# Side-chain preferences of a minibinder against an acyltransferase

A phenylalanine sits among the loops of the target site, accompanied by two isoleucines and bordered by polar residues. The target is acyl-[acyl-carrier-protein]–UDP-N-acetylglucosamine O-acyltransferase from Enterobacteriaceae, and the binder is a 66-residue miniprotein. All structures and binding outcomes here are computed predictions, not measurements.

Target sequence: MIDKSAFVHPTAIVEEGASIGANAHIGPFCIVGPHVEIGEGTVLKSHVVVNGHTKIGRDNEIYQFASIGEVNQDLKYAGEPTRVEIGDRNRIRRKRHHSSWHSPGRWD

Starting binder: DHSDPNPIELDGVSEKQMRRYAPLLVENFRKYIEEFRANGIDGIVIYWRGKEVAFASADGEVRIIQ

The predicted pose of the binder on its target:
């Protein structure tokens, strides 16, 4: 359910089942998985992936290329989903320093 | 990689999700190509677990791994 005051850029993918709160902003090329909740006023800048069973609270800023709530295929066999909770007013960046970008095969 | 102007990293999604999302992201880029060119974005490349799985350029080139 996407609140009508939220902005979702037309190039973003918000899966059915996701919850997007009032005044939230989903920027270009973002992906929001089906079990994700995005709180009021939270901003996904661009190129952000939020997946898994993830709840993000209010007024967070998620910066470009951040990846939250990775779906681990081994956990699918165990039946235990990854659960992530992020509170309010956090600034979340991609964990990798830009100088540590990898050629294909190093991201594994 | 570091030389790509506009990478999209799908490492956090399953293979099923990647195969669904990559074509949609390419389609979305192409639909809004004028907006992206106006902002200096001339293409996208989509990676999954270090592999290029899709590419689209403003001049109309498209590659999707399948």

The binder meets the site mainly through its first strand, the following loop and its first helix, with several side chains converging on that phenylalanine, target Phe29. Mutations always refer to the binder, and each variant is compared with the parent sequence, the best design up to that point.

## 1. G12T

G12T ranks lower than the starting design. In the binder's loop, Gly12 makes backbone hydrogen bonds to target Asn51 and Val71. Threonine loses both, instead bonding to target Ser67 and Gly69 and touching Glu70, while binder Asn6 loses its bond to target His47. A branched side chain may fit poorly where the backbone approaches so closely.

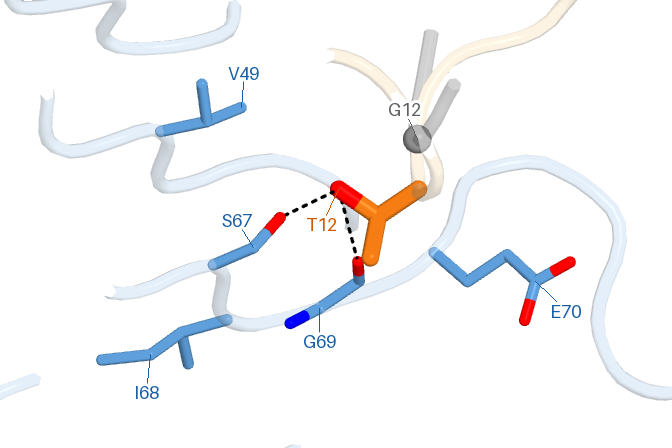
G12T near target Ser67, Gly69 and Glu70, with the old residue in gray, the new one in orange and the target in blue. Only one of the repeated predictions is pictured each time, with dashes for its possible hydrogen bonds; a bond that most other predictions lack is treated as absent in the text.

## 2. I8P

I8P is predicted to be strongly deleterious. Ile8, in the binder's first strand, rests on target Phe29, whereas proline lies against target Ile31 and His47. The pose moves, separating the two chains' Phe29 rings and breaking the bond from binder Glu35 to target His9. Proline's constrained backbone probably distorts the strand.

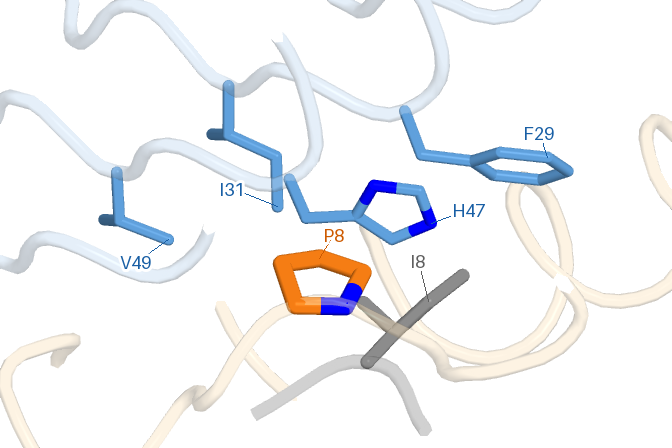
I8P with target Phe29, Ile31 and His47.

## 3. N28I

With N28I, the design ranks far lower. Asn28, on the binder's first helix, hydrogen-bonds to the backbone of target Thr11. Isoleucine cannot, and presses against target Thr11, Ile13 and Phe29 as the binder shifts. Branched, nonpolar bulk may be hard to accommodate beside this stretch of backbone.

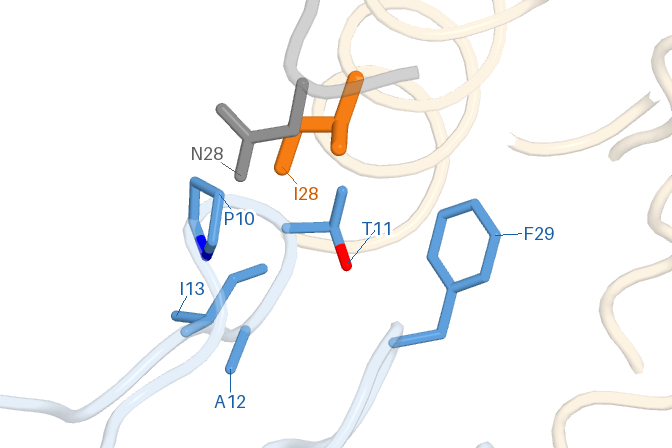
N28I with target Thr11, Ile13 and Phe29.

## 4. Q17L+E35R

Q17L+E35R is predicted to bind much more weakly. Both mutations replace hydrogen-bonding residues on the binder's helix: Gln17 pairs with target Asn51, and Glu35 with target His9. Leucine has no polar group and arginine reverses the charge, so either could be responsible. The variant yields no reliable pose from which to judge.

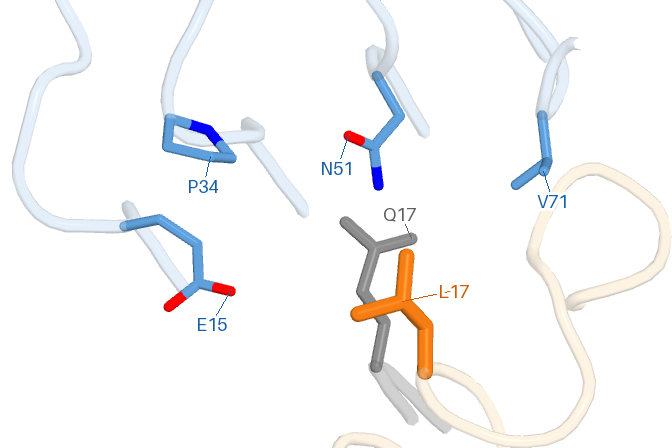
Q17L with target Glu15, Pro34, Asn51 and Val71.

## 5. F29L+I44Q

The pair F29L+I44Q ranks lower. Binder Phe29, on the helix, and Ile44, on the second strand, both lean on target Phe29, as do their replacements. Gln44 also bonds to target His47, while binder Asn6 loses that partner. A smaller side chain and a polar one may cover the ring less well, though their effects cannot be separated.

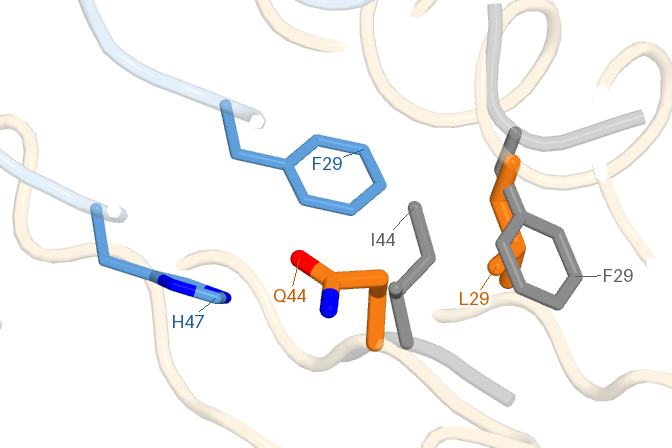
F29L and I44Q with target Phe29 and His47.

## 6. N28Q+I65V

N28Q+I65V ranks higher and becomes the parent sequence. The longer Gln28 still touches target Thr11 but hydrogen-bonds to the backbone of Pro10 instead, and binder Tyr32 loses contact with Thr11. Position 65, near the binder's C-terminus, makes no lasting contact before or after. Glutamine may fit better, but neither mutation is isolated.

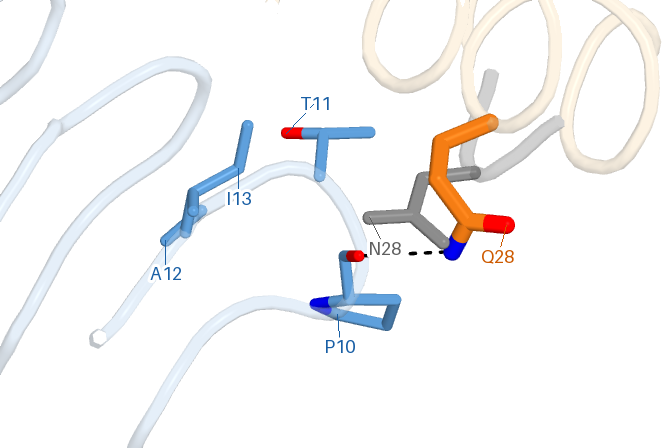
N28Q with target Pro10 and Thr11.

## 7. K51R

K51R is predicted to be neutral and is not retained. Neither lysine nor arginine, on the binder's third strand, engages the target steadily, and the positive charge is preserved.

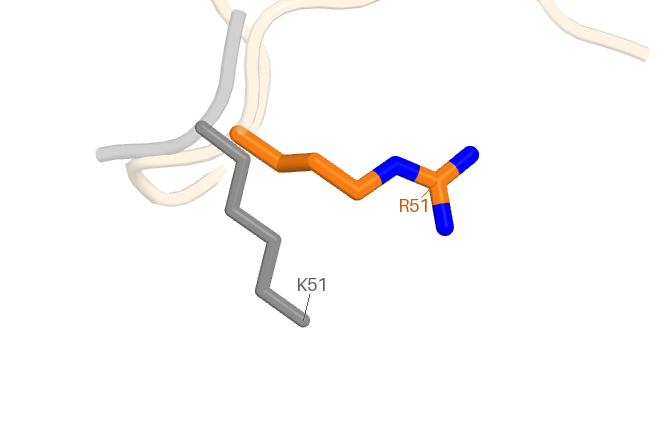
K51R, with no target residue near enough to draw.

## 8. G12T

On the updated parent sequence, G12T ranks far lower. This time both backbone bonds to target Asn51 and Val71 survive, and threonine adds a bond to target Ser67 and contacts with Gly69 and Glu70. Lost bonds therefore cannot be the whole explanation. The loop may need a conformation that glycine adopts more easily.

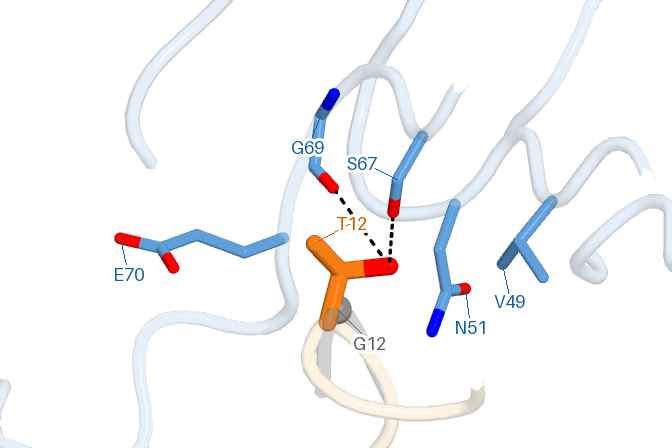
G12T with target Asn51, Ser67, Gly69 and Glu70.

## 9. D1S

D1S is predicted to be beneficial and is carried forward. It removes a negative charge from the binder's N-terminus, but neither residue has a persistent partner on the target, so the contacts leave the gain unexplained.

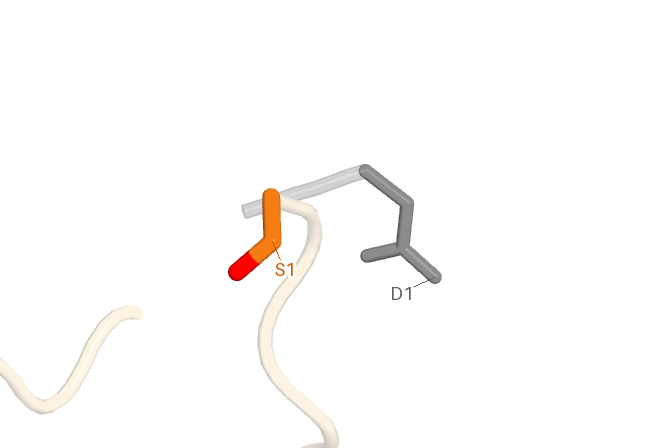
D1S, with the old binder laid onto the new pose and no target residue near enough to draw.

## 10. Q17V+G50N

Q17V+G50N ranks far below the parent sequence, and no dependable pose emerges. Valine cannot reproduce the hydrogen bond from binder Gln17 to target Asn51. Gly50 has no steady target contact, but replacing it could disturb its loop in the binder. Both variants lacking Gln17 fare badly, which suggests it matters, although each carries a second mutation.

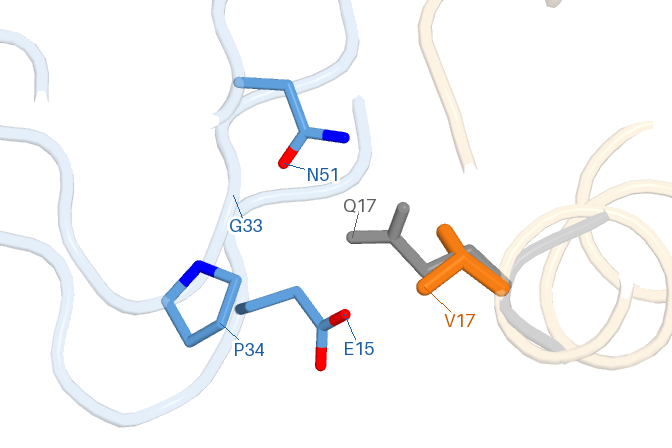
Q17V near target Glu15, Pro34 and Asn51, with the variant laid onto the earlier design's pose.

## 11. G12T

With Ser1 in place, G12T is predicted to bind much more weakly. Threonine bonds to target Ser67 and touches Glu70, but glycine's backbone bonds to target Asn51 and Val71 are gone. The new contacts appear to be a poor exchange for a closely fitting loop.

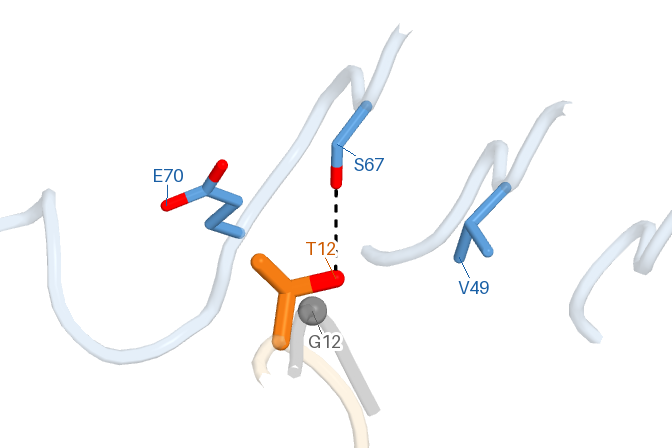
G12T with target Val49, Ser67 and Glu70.

## 12. E9Y

E9Y is predicted to bind more tightly and joins the parent sequence. Glu9, on the binder's first strand, lies against target Trp101. Tyrosine keeps that contact and adds target Phe65. An aromatic ring plausibly suits these two aromatic neighbors better than a carboxylate, which is costly to shield from water.

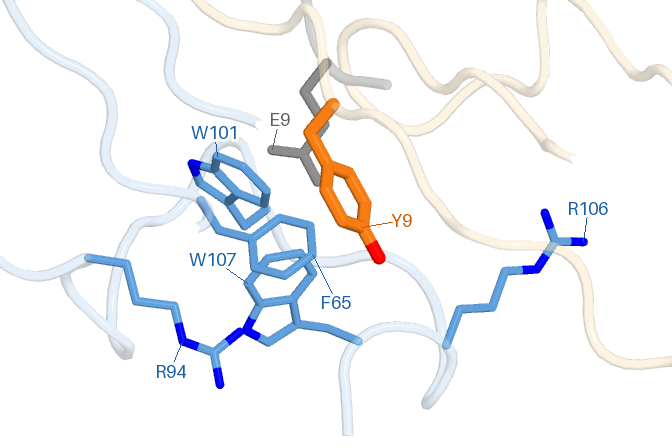
E9Y with target Phe65, Arg94 and Trp101.

## 13. Q28A

Q28A leaves the ranking essentially unchanged, and glutamine stays. Alanine still touches target Thr11 but cannot bond to the backbone of Pro10, so that bond appears dispensable. The earlier penalty for isoleucine at binder position 28 thus more likely reflects its shape than a missing hydrogen bond.

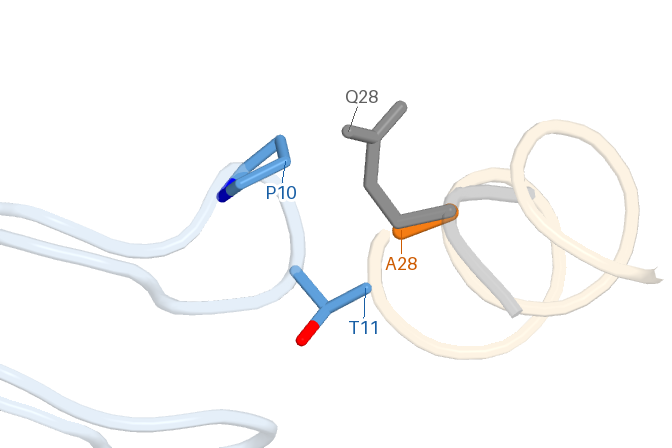
Q28A with target Pro10 and Thr11.

## 14. G12T

Alongside Tyr9, G12T is predicted to be strongly deleterious. Threonine keeps the backbone bond to target Asn51, loses the one to Val71, and lies along target Ser67 to Glu70, bonding to Ser67. Binder Asn6 loses its bond to target His47, and binder Leu10 leaves target Ile31. The added bulk seems to disturb neighboring contacts.

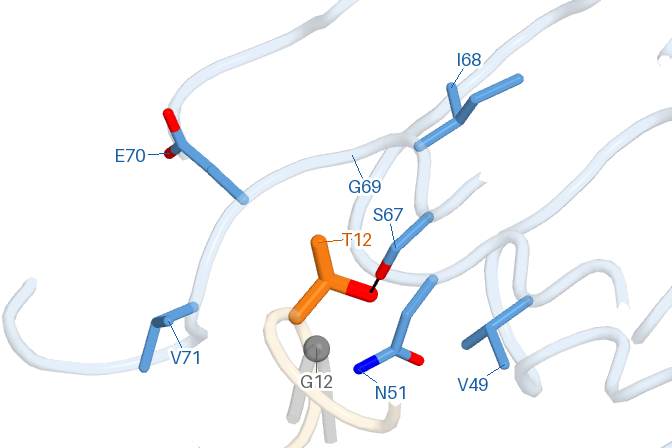
G12T with target Asn51 and Ser67 through Val71.

## 15. P7A

P7A ranks far lower. Proline and alanine alike only graze target His47 and Phe65, yet the binder repositions, losing the bond from its Asn6 to target His47 and the contact of its Tyr9 with target Trp101. Proline's rigidity probably helps to position the first strand.

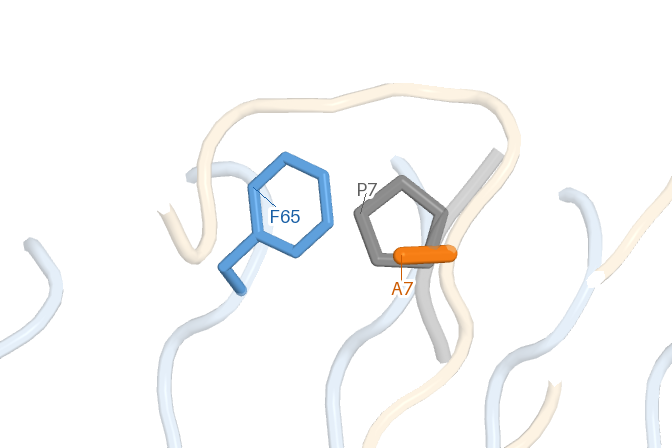
P7A with target Phe65.

## 16. L24R

The prediction for L24R is neutral, so leucine is kept. Both residues rest on target Ile13 from the binder's helix. Arginine's aliphatic stem can presumably stand in for leucine while its charged tip remains in water.

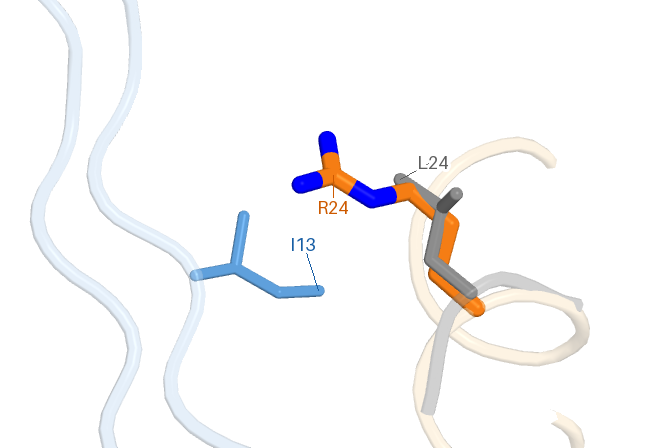
L24R with target Ile13.

## 17. L24R+F36Q

L24R+F36Q is predicted to bind more weakly. Arg24 still meets target Ile13, and since L24R alone is neutral, F36Q is the likely cause. Phe36, on the binder's helix, covers target Thr11 and Phe29, whereas glutamine reaches only Phe29. The pose changes, and binder Tyr9 and Leu10 part from target Trp101 and Ile31, respectively.

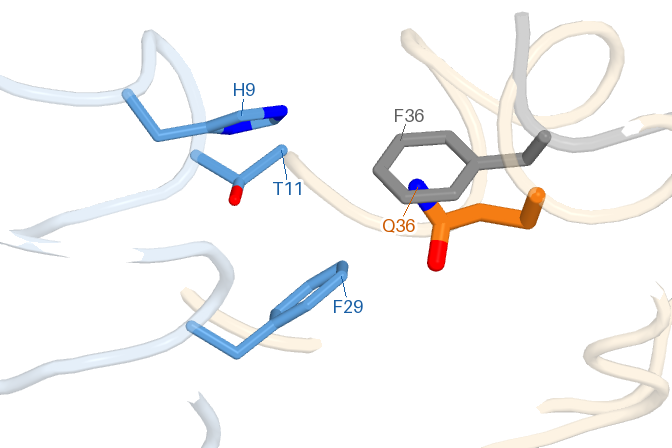
F36Q with target His9, Thr11 and Phe29.

## 18. G12T+K16A

G12T+K16A ranks far lower. Threonine again bonds to target Ser67 and keeps the backbone bond to Asn51 but not Val71. The binder moves, losing its bond to target His47 and its contact with Trp101. Position 16, on the binder's helix, has no steady contact either way, and G12T alone is enough to produce a large drop.

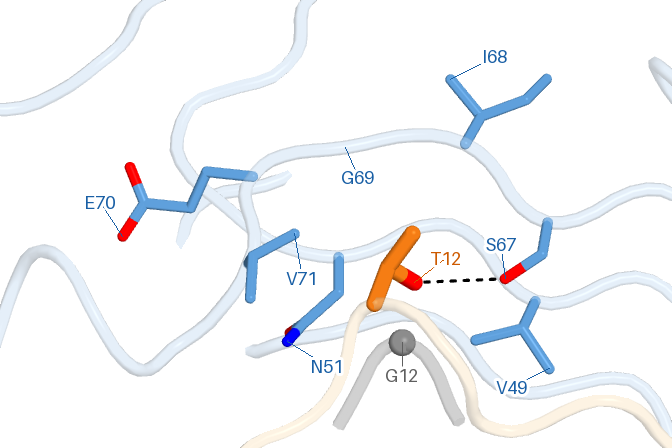
G12T with target Asn51, Ser67, Ile68 and Gly69.

## 19. F36Y

F36Y is predicted to be strongly deleterious. The binder's ring stays on target Phe29 but trades Thr11 for Trp107. Binder Glu35 loses its bond to target His9, and binder Tyr9 and Leu10 leave target Trp101 and Ile31. Together with the glutamine result, this suggests that a polar group is poorly accommodated here.

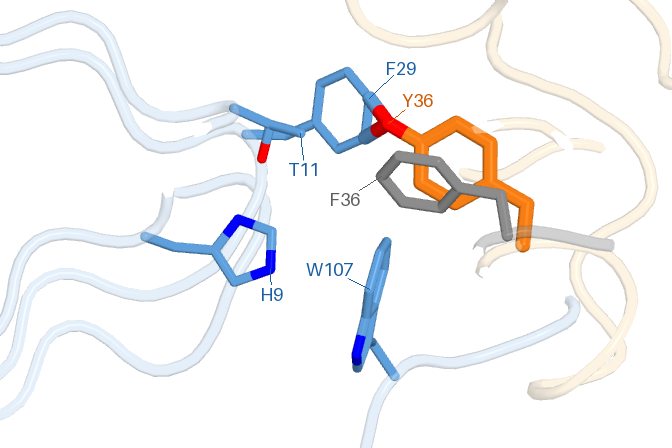
F36Y with target His9, Thr11, Phe29 and Trp107.

## The resulting design

The best design is the variant from section 12, carrying D1S+E9Y+N28Q+I65V. It ranks far higher than the starting binder, and its interface is predicted with confidence.

Final binder: SHSDPNPIYLDGVSEKQMRRYAPLLVEQFRKYIEEFRANGIDGIVIYWRGKEVAFASADGEVRIVQ

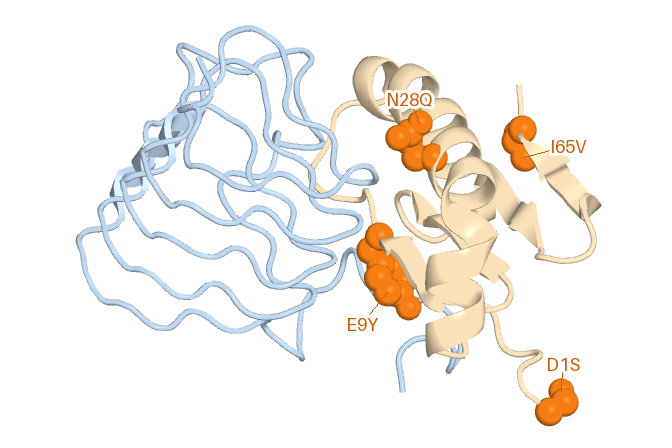
The final complex, with the target in pale blue, the binder in pale orange and side chains that differ from the start as orange spheres.

## What the predictions favor

The predictions favor a nonpolar cover for target Phe29, supplied by binder Ile8, Leu25, Phe29, Phe36 and Ile44. At binder position 36, phenylalanine is preferred to glutamine or tyrosine. Binder Tyr21 and Leu25 extend this cover over target Ile13 and Ile31, and tyrosine outperforms glutamate at binder position 9, against target Phe65 and Trp101.

Polar contacts border this patch: binder Asn6 with target His47, Gln17 with target Asn51, Arg20 and Tyr21 with target Glu15, and Glu35 with target His9. None is tested by a lone mutation of its own residue. Binder position 24 accepts leucine or arginine, and position 28 accepts glutamine or alanine but disfavors isoleucine.

Backbone shape appears as important as side-chain chemistry. The predictions favor keeping binder Pro7, avoiding proline at position 8, and retaining Gly12 against target Asn51 and Val71, where threonine ranks lower in every background despite its added contacts.